# Nanobody mutations at the SKIP19 interface

The target is the F-box protein SKIP19 from Arabidopsis thaliana.

Target sequence: MASSSSPPAAMEVGESTNWTELPPELTSAILHRLGAIEILENAQKVCRSWRRVCKDPSMWRKIDMHNLGDLDDMDYNLEIMCRHAVDRSQGGLVDIGIWYFGTVDLLNYIAHRSSNLRSLRLIRCSQITDDGFVEAVVKLPLEELELSYCSFSVESLRVVGQCCLNMKTLKLNKHPQKENDDDALAIAETMPKLRHLQLCGNGLSDTGLNAILDNCSNLEHLDLRRCFNVNLVGDLQKRCFESVKVVRHPNDSIHDIDIGSSEDEDPYDFSDIDLMSGDDDFEGYYDFSGASDFSDYDQFDF

Starting nanobody and first baseline: QVQLQESGGGLVQAGGSLRLSCAASERMFKWYTMGWYRQAPGKEREFVATISRSGSTNYADSVKGRFTISRDNAKNTVYLQMNSLKPEDTAVYYCAAEWSTPLEDTDYWGQGTQVTVSS

Modelled complex:
Amino acid sequence: MASSSSPPAAMEVGESTNWTELPPELTSAILHRLGAIEILENAQKVCRSWRRVCKDPSMWRKIDMHNLGDLDDMDYNLEIMCRHAVDRSQGGLVDIGIWYFGTVDLLNYIAHRSSNLRSLRLIRCSQITDDGFVEAVVKLPLEELELSYCSFSVESLRVVGQCCLNMKTLKLNKHPQKENDDDALAIAETMPKLRHLQLCGNGLSDTGLNAILDNCSNLEHLDLRRCFNVNLVGDLQKRCFESVKVVRHPNDSIHDIDIGSSEDEDPYDFSDIDLMSGDDDFEGYYDFSGASDFSDYDQFDF
Amino acid sequence: QVQLQESGGGLVQAGGSLRLSCAASERMFKWYTMGWYRQAPGKEREFVATISRSGSTNYADSVKGRFTISRDNAKNTVYLQMNSLKPEDTAVYYCAAEWSTPLEDTDYWGQGTQVTVSS
């Protein structure tokens, strides 16, 4: 692929650089870097060759619906685009990420049509109920689950661990929480095959961490950033580094966590407010008919 | 596929008229380009008409001036008014929906409705 170090004009405009004449394999490599929104609204309109690649089900084995949550001026609906992308996968979808606009109905749509889904990432999807989440995901052969800034109960987490027996990767990211070992204990009880665990902002204590280390013997990566109730020193520190190849410490930088640019970690007072904001929030912009609600979730205080 | 349903086909004499209807789901009606294609026996499926989400229309040369595509927002329905029909218009007519693209590669097809024009 041409790199951004060269002048764009040499590769894209006014010149005889003709992206429409690239071999399909190179076109595919370029287009795989794009998210679903860019493919559907722009890339497939470039030429017939690109549209043909964009319609190939293999392009839709992984769907990335990343967006900024600022949708007021869009001429389209992200939920409907997501359903369209799932249709294009023709049952071959293995990995999907959804920011903000996820609903129970959308999860059910995905689950019904994607029997081989291995990876589900939900970021800031506050409209999904515990029951709806559980019902949708327990029938999926998940090996990777991310729940970032979503308000699911520990009971939902426990049920998922009990039903998705091959869970290898769990990312459960929250704004920093008051001390509470419930998530850690549920993970320890139900997900012994984990290799990668990210618990950014979790309220677990040394007790919860020891439970995880006791029961998740295959753990290779453990990310405890912003887990301010863990005191990773002495025997516990030694235990972690002897058992786990990569450990991120509570005070390590979070610059590489994919939580969007609106990290919104106001650590003050937000543990309870966060839960309420994540659960209910009233600003009433959950649905736009309704894409515009996506941005509202970012604007609420924590 | 379950989102598009055609109706209104049938047998008509040359010079006559028919109006085809395509019921679309609310999802497809607002956000998709809608269109009609047709396939005569022994021939490839060919473009007939499209109407974009904004209402802009485009027609195949062979039907310009005789056919009119339109939409009814209250009924989520796209129509093809076919006037001055010729035996050459005999075909199975398919409703089509595609996401916002000017290329005529269709994402969804209806099941088709037969139009037969007798001389």
């Amino acid at each position: 692929m041409a790199s951004s170090s060269s002048p764009p004009a040499a590769m894209e405009v006014g010149e005889s650089t003709n992206w429409t004449e690239l071999p399909p394999e190179l076109t595919s490599a370029i287009l795989h870097r794009l998210g679903a929104i860019e493919i559907l609204e722009n890339a497939q309109k470039v030429c017939r060759s690109w549209r043909r690649v964009c319609k190939d089900p293999s392009m839709w084995r992984k769907i990335d619906m990343h967006n900024l949550g600022d949708l007021d001026d869009m001429d389209y609906n992200l939920e409907i685009m997501c359903r369209h992308a799932v249709d294009r996968s023709q049952g071959g979808l293995v990995d999907i990420g959804i920011w903000y606009f996820g609903t129970v109905d959308l999860l059910n749509y995905i689950a019904h049509r994607s029997s081989n889904l291995r990876s589900l990432r939900l970021i800031r999807c506050s409209q999904i109920t515990d029951d709806g989440f559980v019902e949708a995901v327990v029938k999926l052969p998940l090996e990777e689950l991310e729940l970032s800034y979503c308000s699911f109960s520990v009971e939902s987490l426990r049920v998922v661990g009990q039903c998705c027996l091959n869970m290898k990767t769990l990312k459960l990211n929250k704004h920093p929480q008051k001390e509470n070992d419930d998530d850690a204990l549920a993970i320890a009880e139900t997900m012994p095959k984990l290799r990668h665990l990210q618990l950014c902002g979790n309220g677990l204590s040394d007790t919860g961490l020891n439970a995880i280390l006791d029961n998740c013997s295959n753990l290779e990566h453990l990310d405890l950033r912003r887990c301010f109730n863990v005191n990773l020193v002495g025997d516990l520190q030694k235990r972690c580094f002897e058992s786990v190849k990569v450990v991120r410490h509570p005070n390590d930088s979070i610059h590489d966590i994919d939580i969007g640019s609106s990290e919104d970690e106001d650590p003050y007072d937000f543990s309870d407010i966060d839960l309420m904001s994540g659960d209910d929030d009233f600003e009433g912009y959950y649905d736009f008919s309704g894409a515009s609600d996506f941005s509202d979730y970012d604007q609420f205080d924590f | 596929q379950v989102q598009l349903q055609e109706s209104g086909g049938g047998l008509v004499q040359a010079g006559g008229s028919l109006r085809l209807s395509c019921a679309a789901s609310e999802r497809m009606f607002k956000w998709y380009t809608m269109g009609w294609y047709r396939q005569a026996p022994g021939k490839e499926r060919e473009f007939v008409a499209t109407i974009s989400r904004s209402g802009s229309t485009n027609y195949a040369d062979s039907v310009k001036g005789r056919f009119t595509i339109s939409r009814d927002n209250a009924k989520n329905t796209v129509y093809l008014q076919m006037n001055s029909l010729k035996p050459e218009d005999t075909a199975v007519y398919y409703c089509a929906a595609e996401w916002s693209t000017p290329l005529e590669d269709t994402d969804y097809w209806g099941q088709g409705t037969q139009v037969t024009v007798s001389s």

All structures and binding outcomes here are computational estimates, and none has been measured.

1. What happens when the nanobody's CDR3 takes two mutations, Ser100 to Glu and Leu103 to Tyr? The pair is predicted to impair binding, and the baseline stays. Ser100 hydrogen-bonds to target Lys45, while Leu103 has no consistent partner. The mutant cannot be placed reliably on the target, so its contacts cannot show which mutation is responsible.

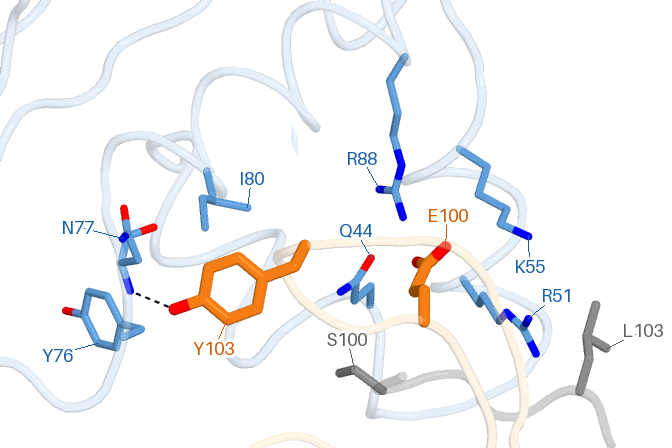
Ser100 to Glu and Leu103 to Tyr, with the old binder overlaid on the new pose, showing old side chains in gray, new ones in orange and target Gln44, Arg51, Lys55, Tyr76, Asn77, Ile80 and Arg88 in blue. Each close-up shows one of several predicted models, with close polar atoms joined by dashes; some don't hold up in repeat predictions, and the text doesn't count them.

2. How does Tyr108 to Gln, at the end of CDR3, fare? It is predicted to destabilize the complex and is dropped. The tyrosine rests against target Asp87 and hydrogen-bonds to it. Glutamine can also form hydrogen bonds, which suggests that the ring's reach or surface matters, although the mutant's binding geometry is uncertain.

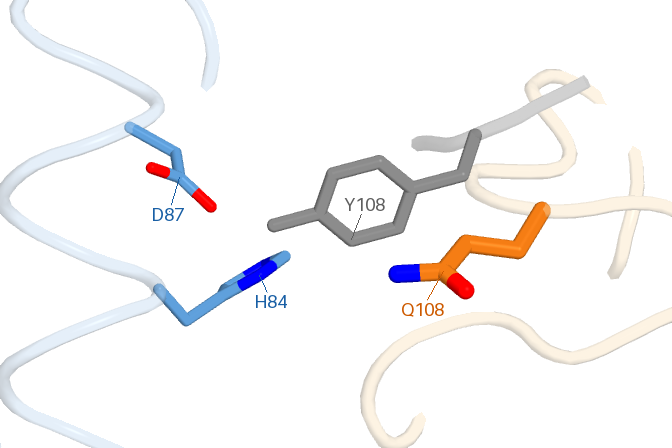
Tyr108 to Gln beside target His84 and Asp87.

3. What follows from Arg27 to Glu in CDR1 together with Ser100 to Asn in CDR3? Predicted binding is about the same, so the baseline stands. Position 27 still lies against target Ile80 but gives up its salt bridge to Asp87. Asn100 hydrogen-bonds to target Glu41 and leans on Lys45. The nanobody shifts, its Trp99 gaining a hydrogen bond to the backbone of target Leu40 and its Trp31 leaving target Asn77 and Ile80. Gains and losses may cancel.

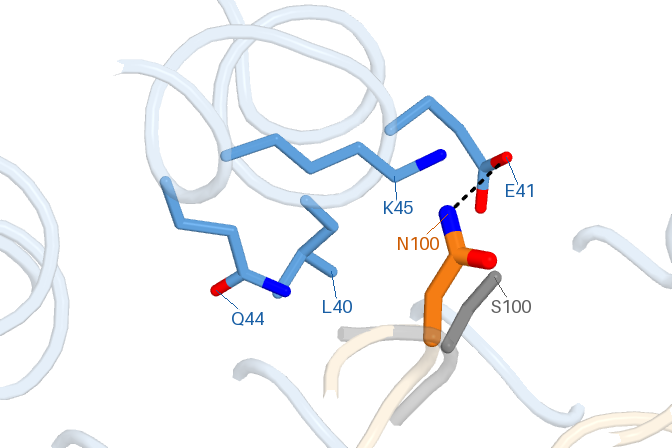
Ser100 to Asn with target Leu40, Glu41, Gln44 and Lys45.

4. What do Ser100 to Asp and Thr106 to Phe, both in CDR3, do? They are predicted to improve binding, and both enter the baseline. Asp100 loses serine's hydrogen bond and only grazes target Leu40, Gln44 and Lys45. Phe106, like the threonine, hardly reaches target Lys55. Elsewhere in the nanobody, Glu98 gains contacts with target Arg51 and His84, and Asp105 forms a salt bridge with target Lys55. These may outweigh lost contacts with target Ile80 and Gln44, but neither mutation can be credited alone.

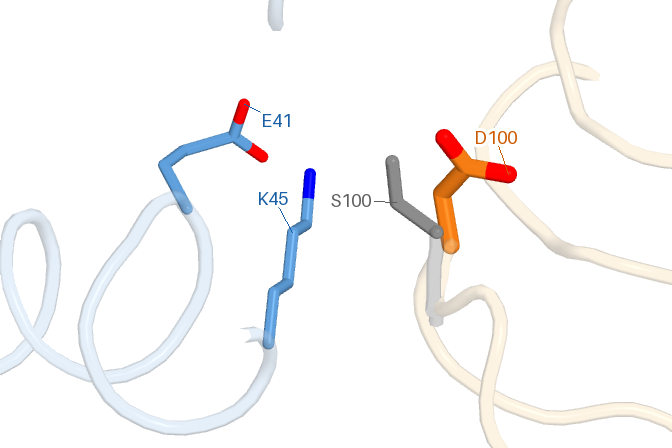
Ser100 to Asp near target Glu41 and Lys45.

5. How does the complex respond to Trp99 to Phe plus Phe106 to Thr in CDR3? A large destabilization is predicted, and neither mutation is kept. Trp99 nestles against target Leu40, Ile80, Met81 and His84 and hydrogen-bonds to Glu41, whereas Phe106 makes little contact. Phenylalanine is smaller than tryptophan and lacks its ring NH, so position 99 is the likelier cause. This round does not isolate it, however, and the mutant has no dependable placement.

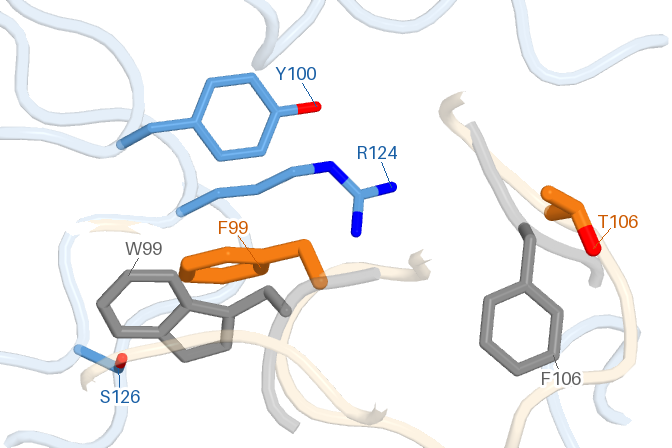
Trp99 to Phe and Phe106 to Thr, with the old binder overlaid on the new pose, near target Tyr100, Arg124 and Ser126.

6. What is the effect of Trp31 to Ile in CDR1? It is predicted to impair binding severely, so Trp31 stays. The tryptophan lies across target Asp75, Tyr76 and Asn77 in a loop and Ile80 in the adjoining helix. With isoleucine, no clear binding arrangement emerges. A compact, branched side chain probably cannot cover this patch as a broad ring does, even though it is hydrophobic.

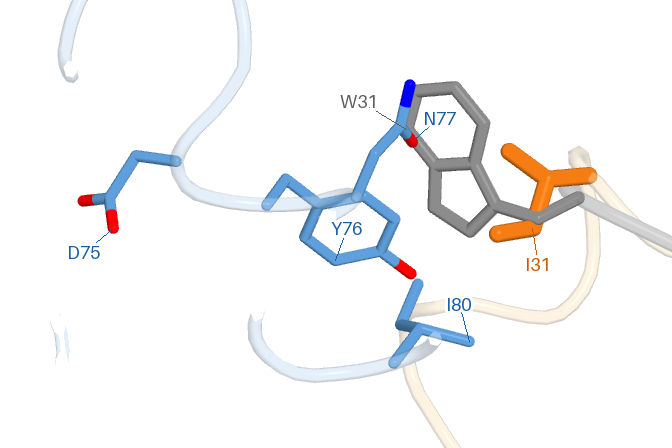
Trp31 to Ile with target Asp75, Tyr76, Asn77 and Ile80.

7. Where do Phe106 to Thr and Asp107 to Ile, neighbors in CDR3, leave the design? Together they are predicted to destabilize the complex greatly, and the baseline holds. Asp107 forms salt bridges with target Lys55 and Arg88, which isoleucine cannot do, while Phe106 only brushes that lysine. The lost charge is a plausible cause, but the mutant's position is unresolved and a contribution from residue 106 cannot be excluded.

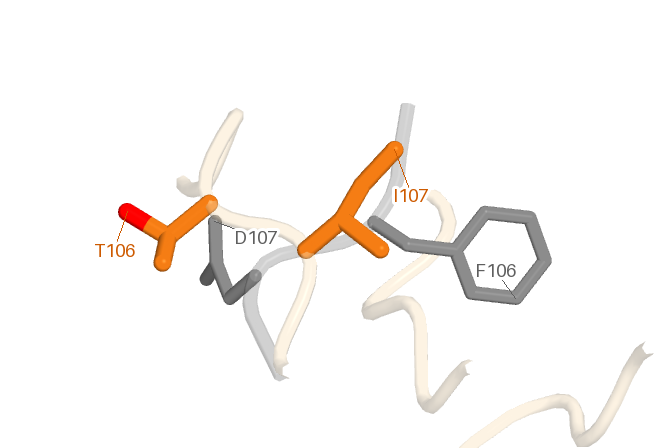
Asp107 to Ile and Phe106 to Thr, with the old binder overlaid on the new pose and no target residue close enough to draw.

8. What comes of Met28 to Glu in CDR1? Predicted binding improves greatly, and Glu28 joins the baseline. Methionine has no lasting target contact, and glutamate merely skims target Ile80, so direct contact explains little. Its neighbors engage more closely: Glu26 gains a salt bridge with target Arg83, and Arg27 settles against target Ile80 and pairs with Asp87. In CDR3, Asp105 loses its packing against target Arg51. The mutation may act by favoring a better-placed CDR1.

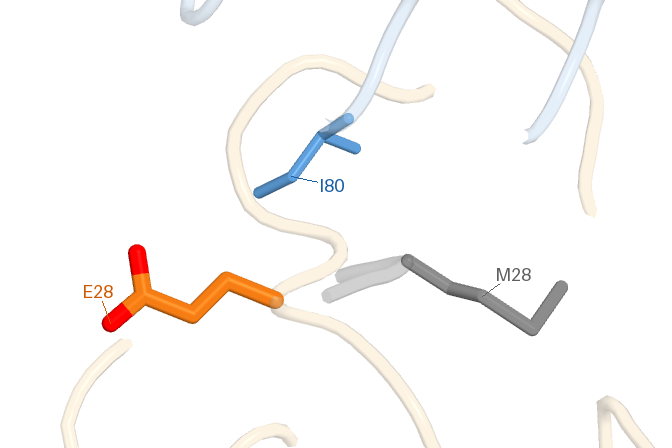
Met28 to Glu near target Ile80, with the old binder overlaid on the new pose.

9. How does Arg27 to Phe in CDR1 compare with this baseline? It is predicted to destabilize the complex sharply and is set aside. Arg27 lies along target Ile80 and Arg83, forms a salt bridge with Asp87 and hydrogen-bonds to Tyr109. Phenylalanine only grazes Ile80. Despite some new contacts nearby, the nanobody's Glu26 loses its salt bridge and its Trp31 leaves target Tyr76 and Ile80. Arginine seems to support this arrangement of CDR1, though the need may depend on context, since Glu27 is tolerated alongside Asn100 in round 3.

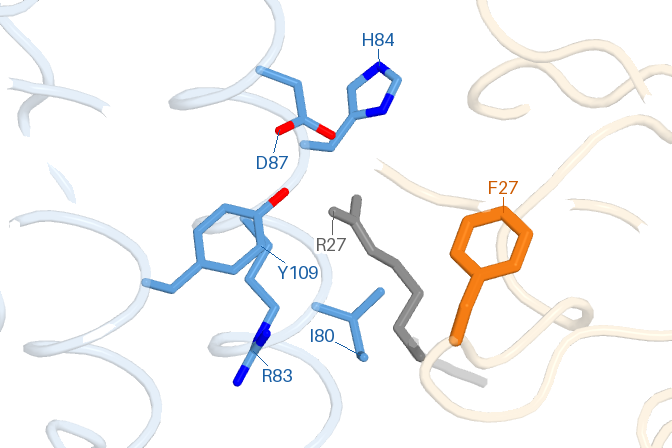
Arg27 to Phe with target Ile80, Arg83, His84, Asp87 and Tyr109.

10. What does Thr101 to Trp do in CDR3? The mutation is predicted to impair binding, and threonine remains. Thr101 sits lightly by target Gln44, Lys45 and Arg51, and tryptophan presses against them all. The nanobody also gains a salt bridge from Glu104 to target Arg48, but its Pro102 and Leu103 come off target Lys45 and its Arg27 comes off target Ile80. The bulky ring may displace more useful contacts than it adds.

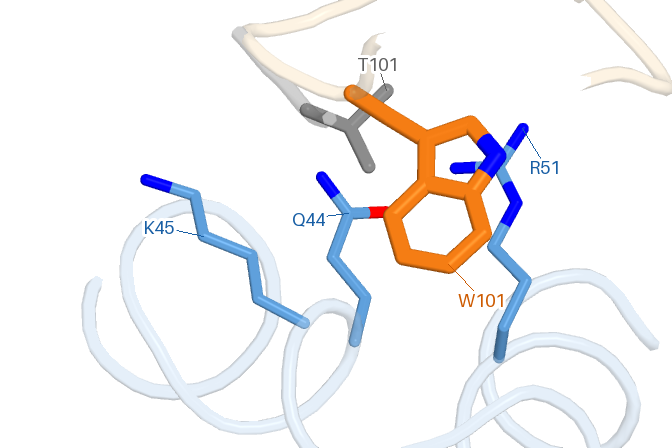
Thr101 to Trp beside target Gln44, Lys45 and Arg51.

11. What results from Glu98 to Asp in CDR3? It is predicted to stabilize the complex and becomes part of the baseline. Glu98 forms salt bridges with target Lys55 and Arg88. Aspartate keeps them, adding one with target Arg51 and a hydrogen bond to His84. The nanobody's Thr101 also settles against that Arg51, and its Glu26 against target Tyr109. With the charge unchanged, the shorter side chain appears to fit this basic cluster better.

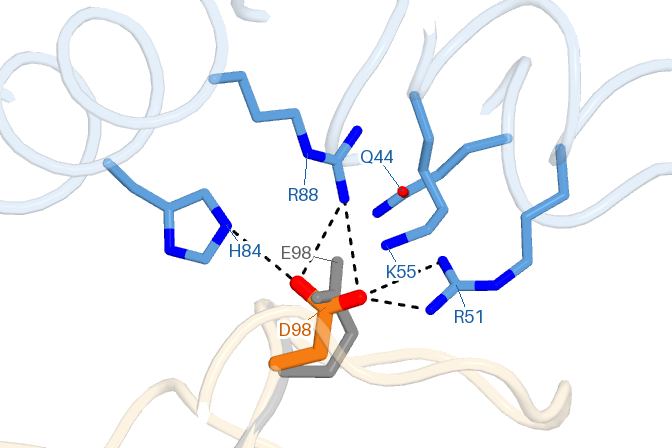
Glu98 to Asp among target Gln44, Arg51, Lys55, His84 and Arg88.

12. How does Tyr108 to Asn in CDR3 turn out? Binding is predicted to be impaired, so the tyrosine is retained. Tyr108 both packs against and hydrogen-bonds to target His84 and Asp87, whereas asparagine scarcely reaches His84. In CDR1, Glu26 and Arg27 lose contacts too. Taken with round 2, this suggests that a small amide cannot replace a ring carrying a hydroxyl.

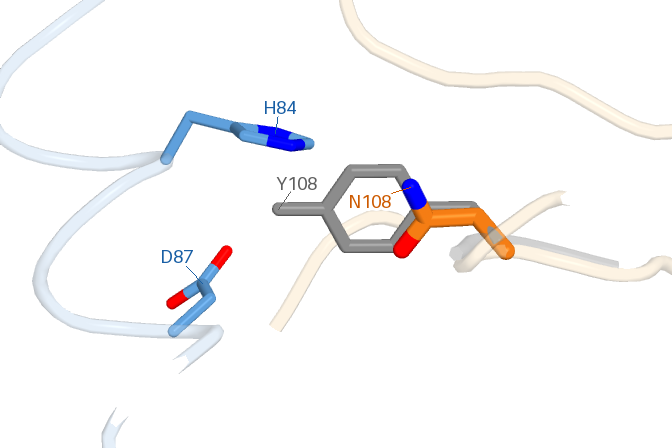
Tyr108 to Asn beside target His84 and Asp87.

13. What happens with Arg53 to Lys in CDR2? The swap is predicted to destabilize the complex and is not carried forward. Arg53 forms a salt bridge with target Glu41, while lysine pairs with target Asp75 and hydrogen-bonds to its backbone. Among other changes, the nanobody's Trp99 loses contact with target Tyr76 and its Asp100 loses a salt bridge with target Lys45. Where the positive charge sits seems to matter, perhaps favoring arginine's longer reach.

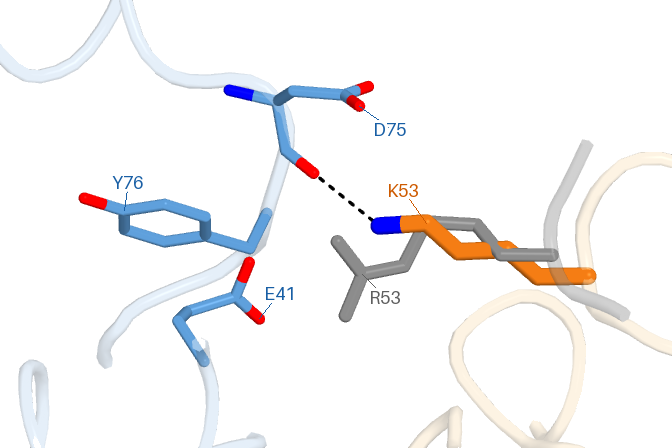
Arg53 to Lys with target Glu41, Asp75 and Tyr76.

14. What is the outcome of Asp100 to Glu in CDR3? Predicted binding is essentially unchanged, and the baseline keeps Asp100. Its salt bridge with target Lys45 gives way to simple packing. Meanwhile the nanobody's Arg53 meets target Tyr76 and its Thr101 hydrogen-bonds to target Arg51, which may compensate. This tolerance hints that the result of round 1 reflects Tyr103 or the different surrounding sequence.

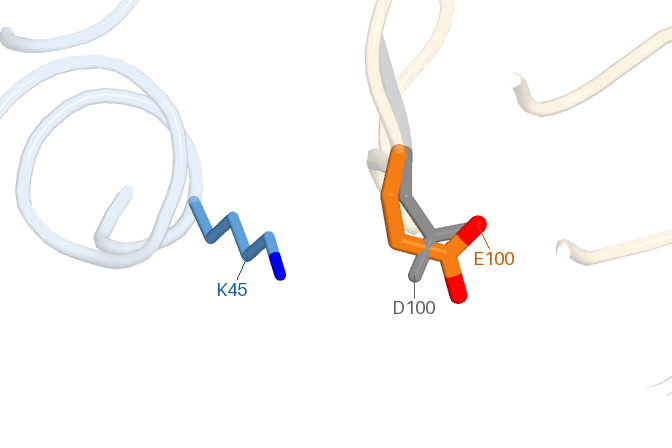
Asp100 to Glu beside target Lys45.

The best design overall is the baseline from round 11, which carries Met28 to Glu, Glu98 to Asp, Ser100 to Asp and Thr106 to Phe. It is predicted to bind far better than the starting nanobody, with a confidently modelled interface.

Final sequence: QVQLQESGGGLVQAGGSLRLSCAASEREFKWYTMGWYRQAPGKEREFVATISRSGSTNYADSVKGRFTISRDNAKNTVYLQMNSLKPEDTAVYYCAADWDTPLEDFDYWGQGTQVTVSS

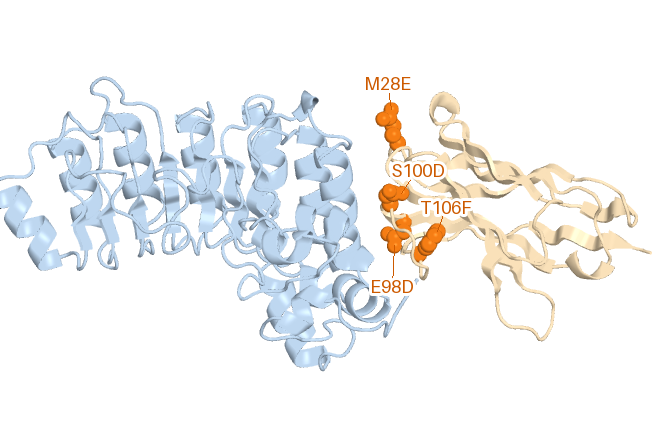
The whole final complex, with the target in pale blue, the nanobody in pale orange and the side chains that differ from the start as orange spheres.

Against SKIP19, the predictions favor large aromatic side chains around target Tyr76, Ile80 and His84. The nanobody supplies Trp31, Tyr32, Trp99 and Tyr108, with single mutations supporting the choices at 31 and 108. They also favor an acidic CDR3 facing the target's basic residues: Asp98 and Asp107 toward the cluster of target Arg51, Lys55 and Arg88, and Asp or Glu at 100 toward target Lys45. Glutamate is preferred at nanobody position 28, apparently for its effect on its neighbors. In that setting, arginines at 27 and 53 suit target Asp87 and Glu41, respectively.

The predictions argue against shrinking the interface aromatics, or placing phenylalanine at nanobody position 27, lysine at 53 or tryptophan at 101. Removing the charge at 107 is probably costly as well. They favor side chains that fit while leaving the surrounding contacts intact.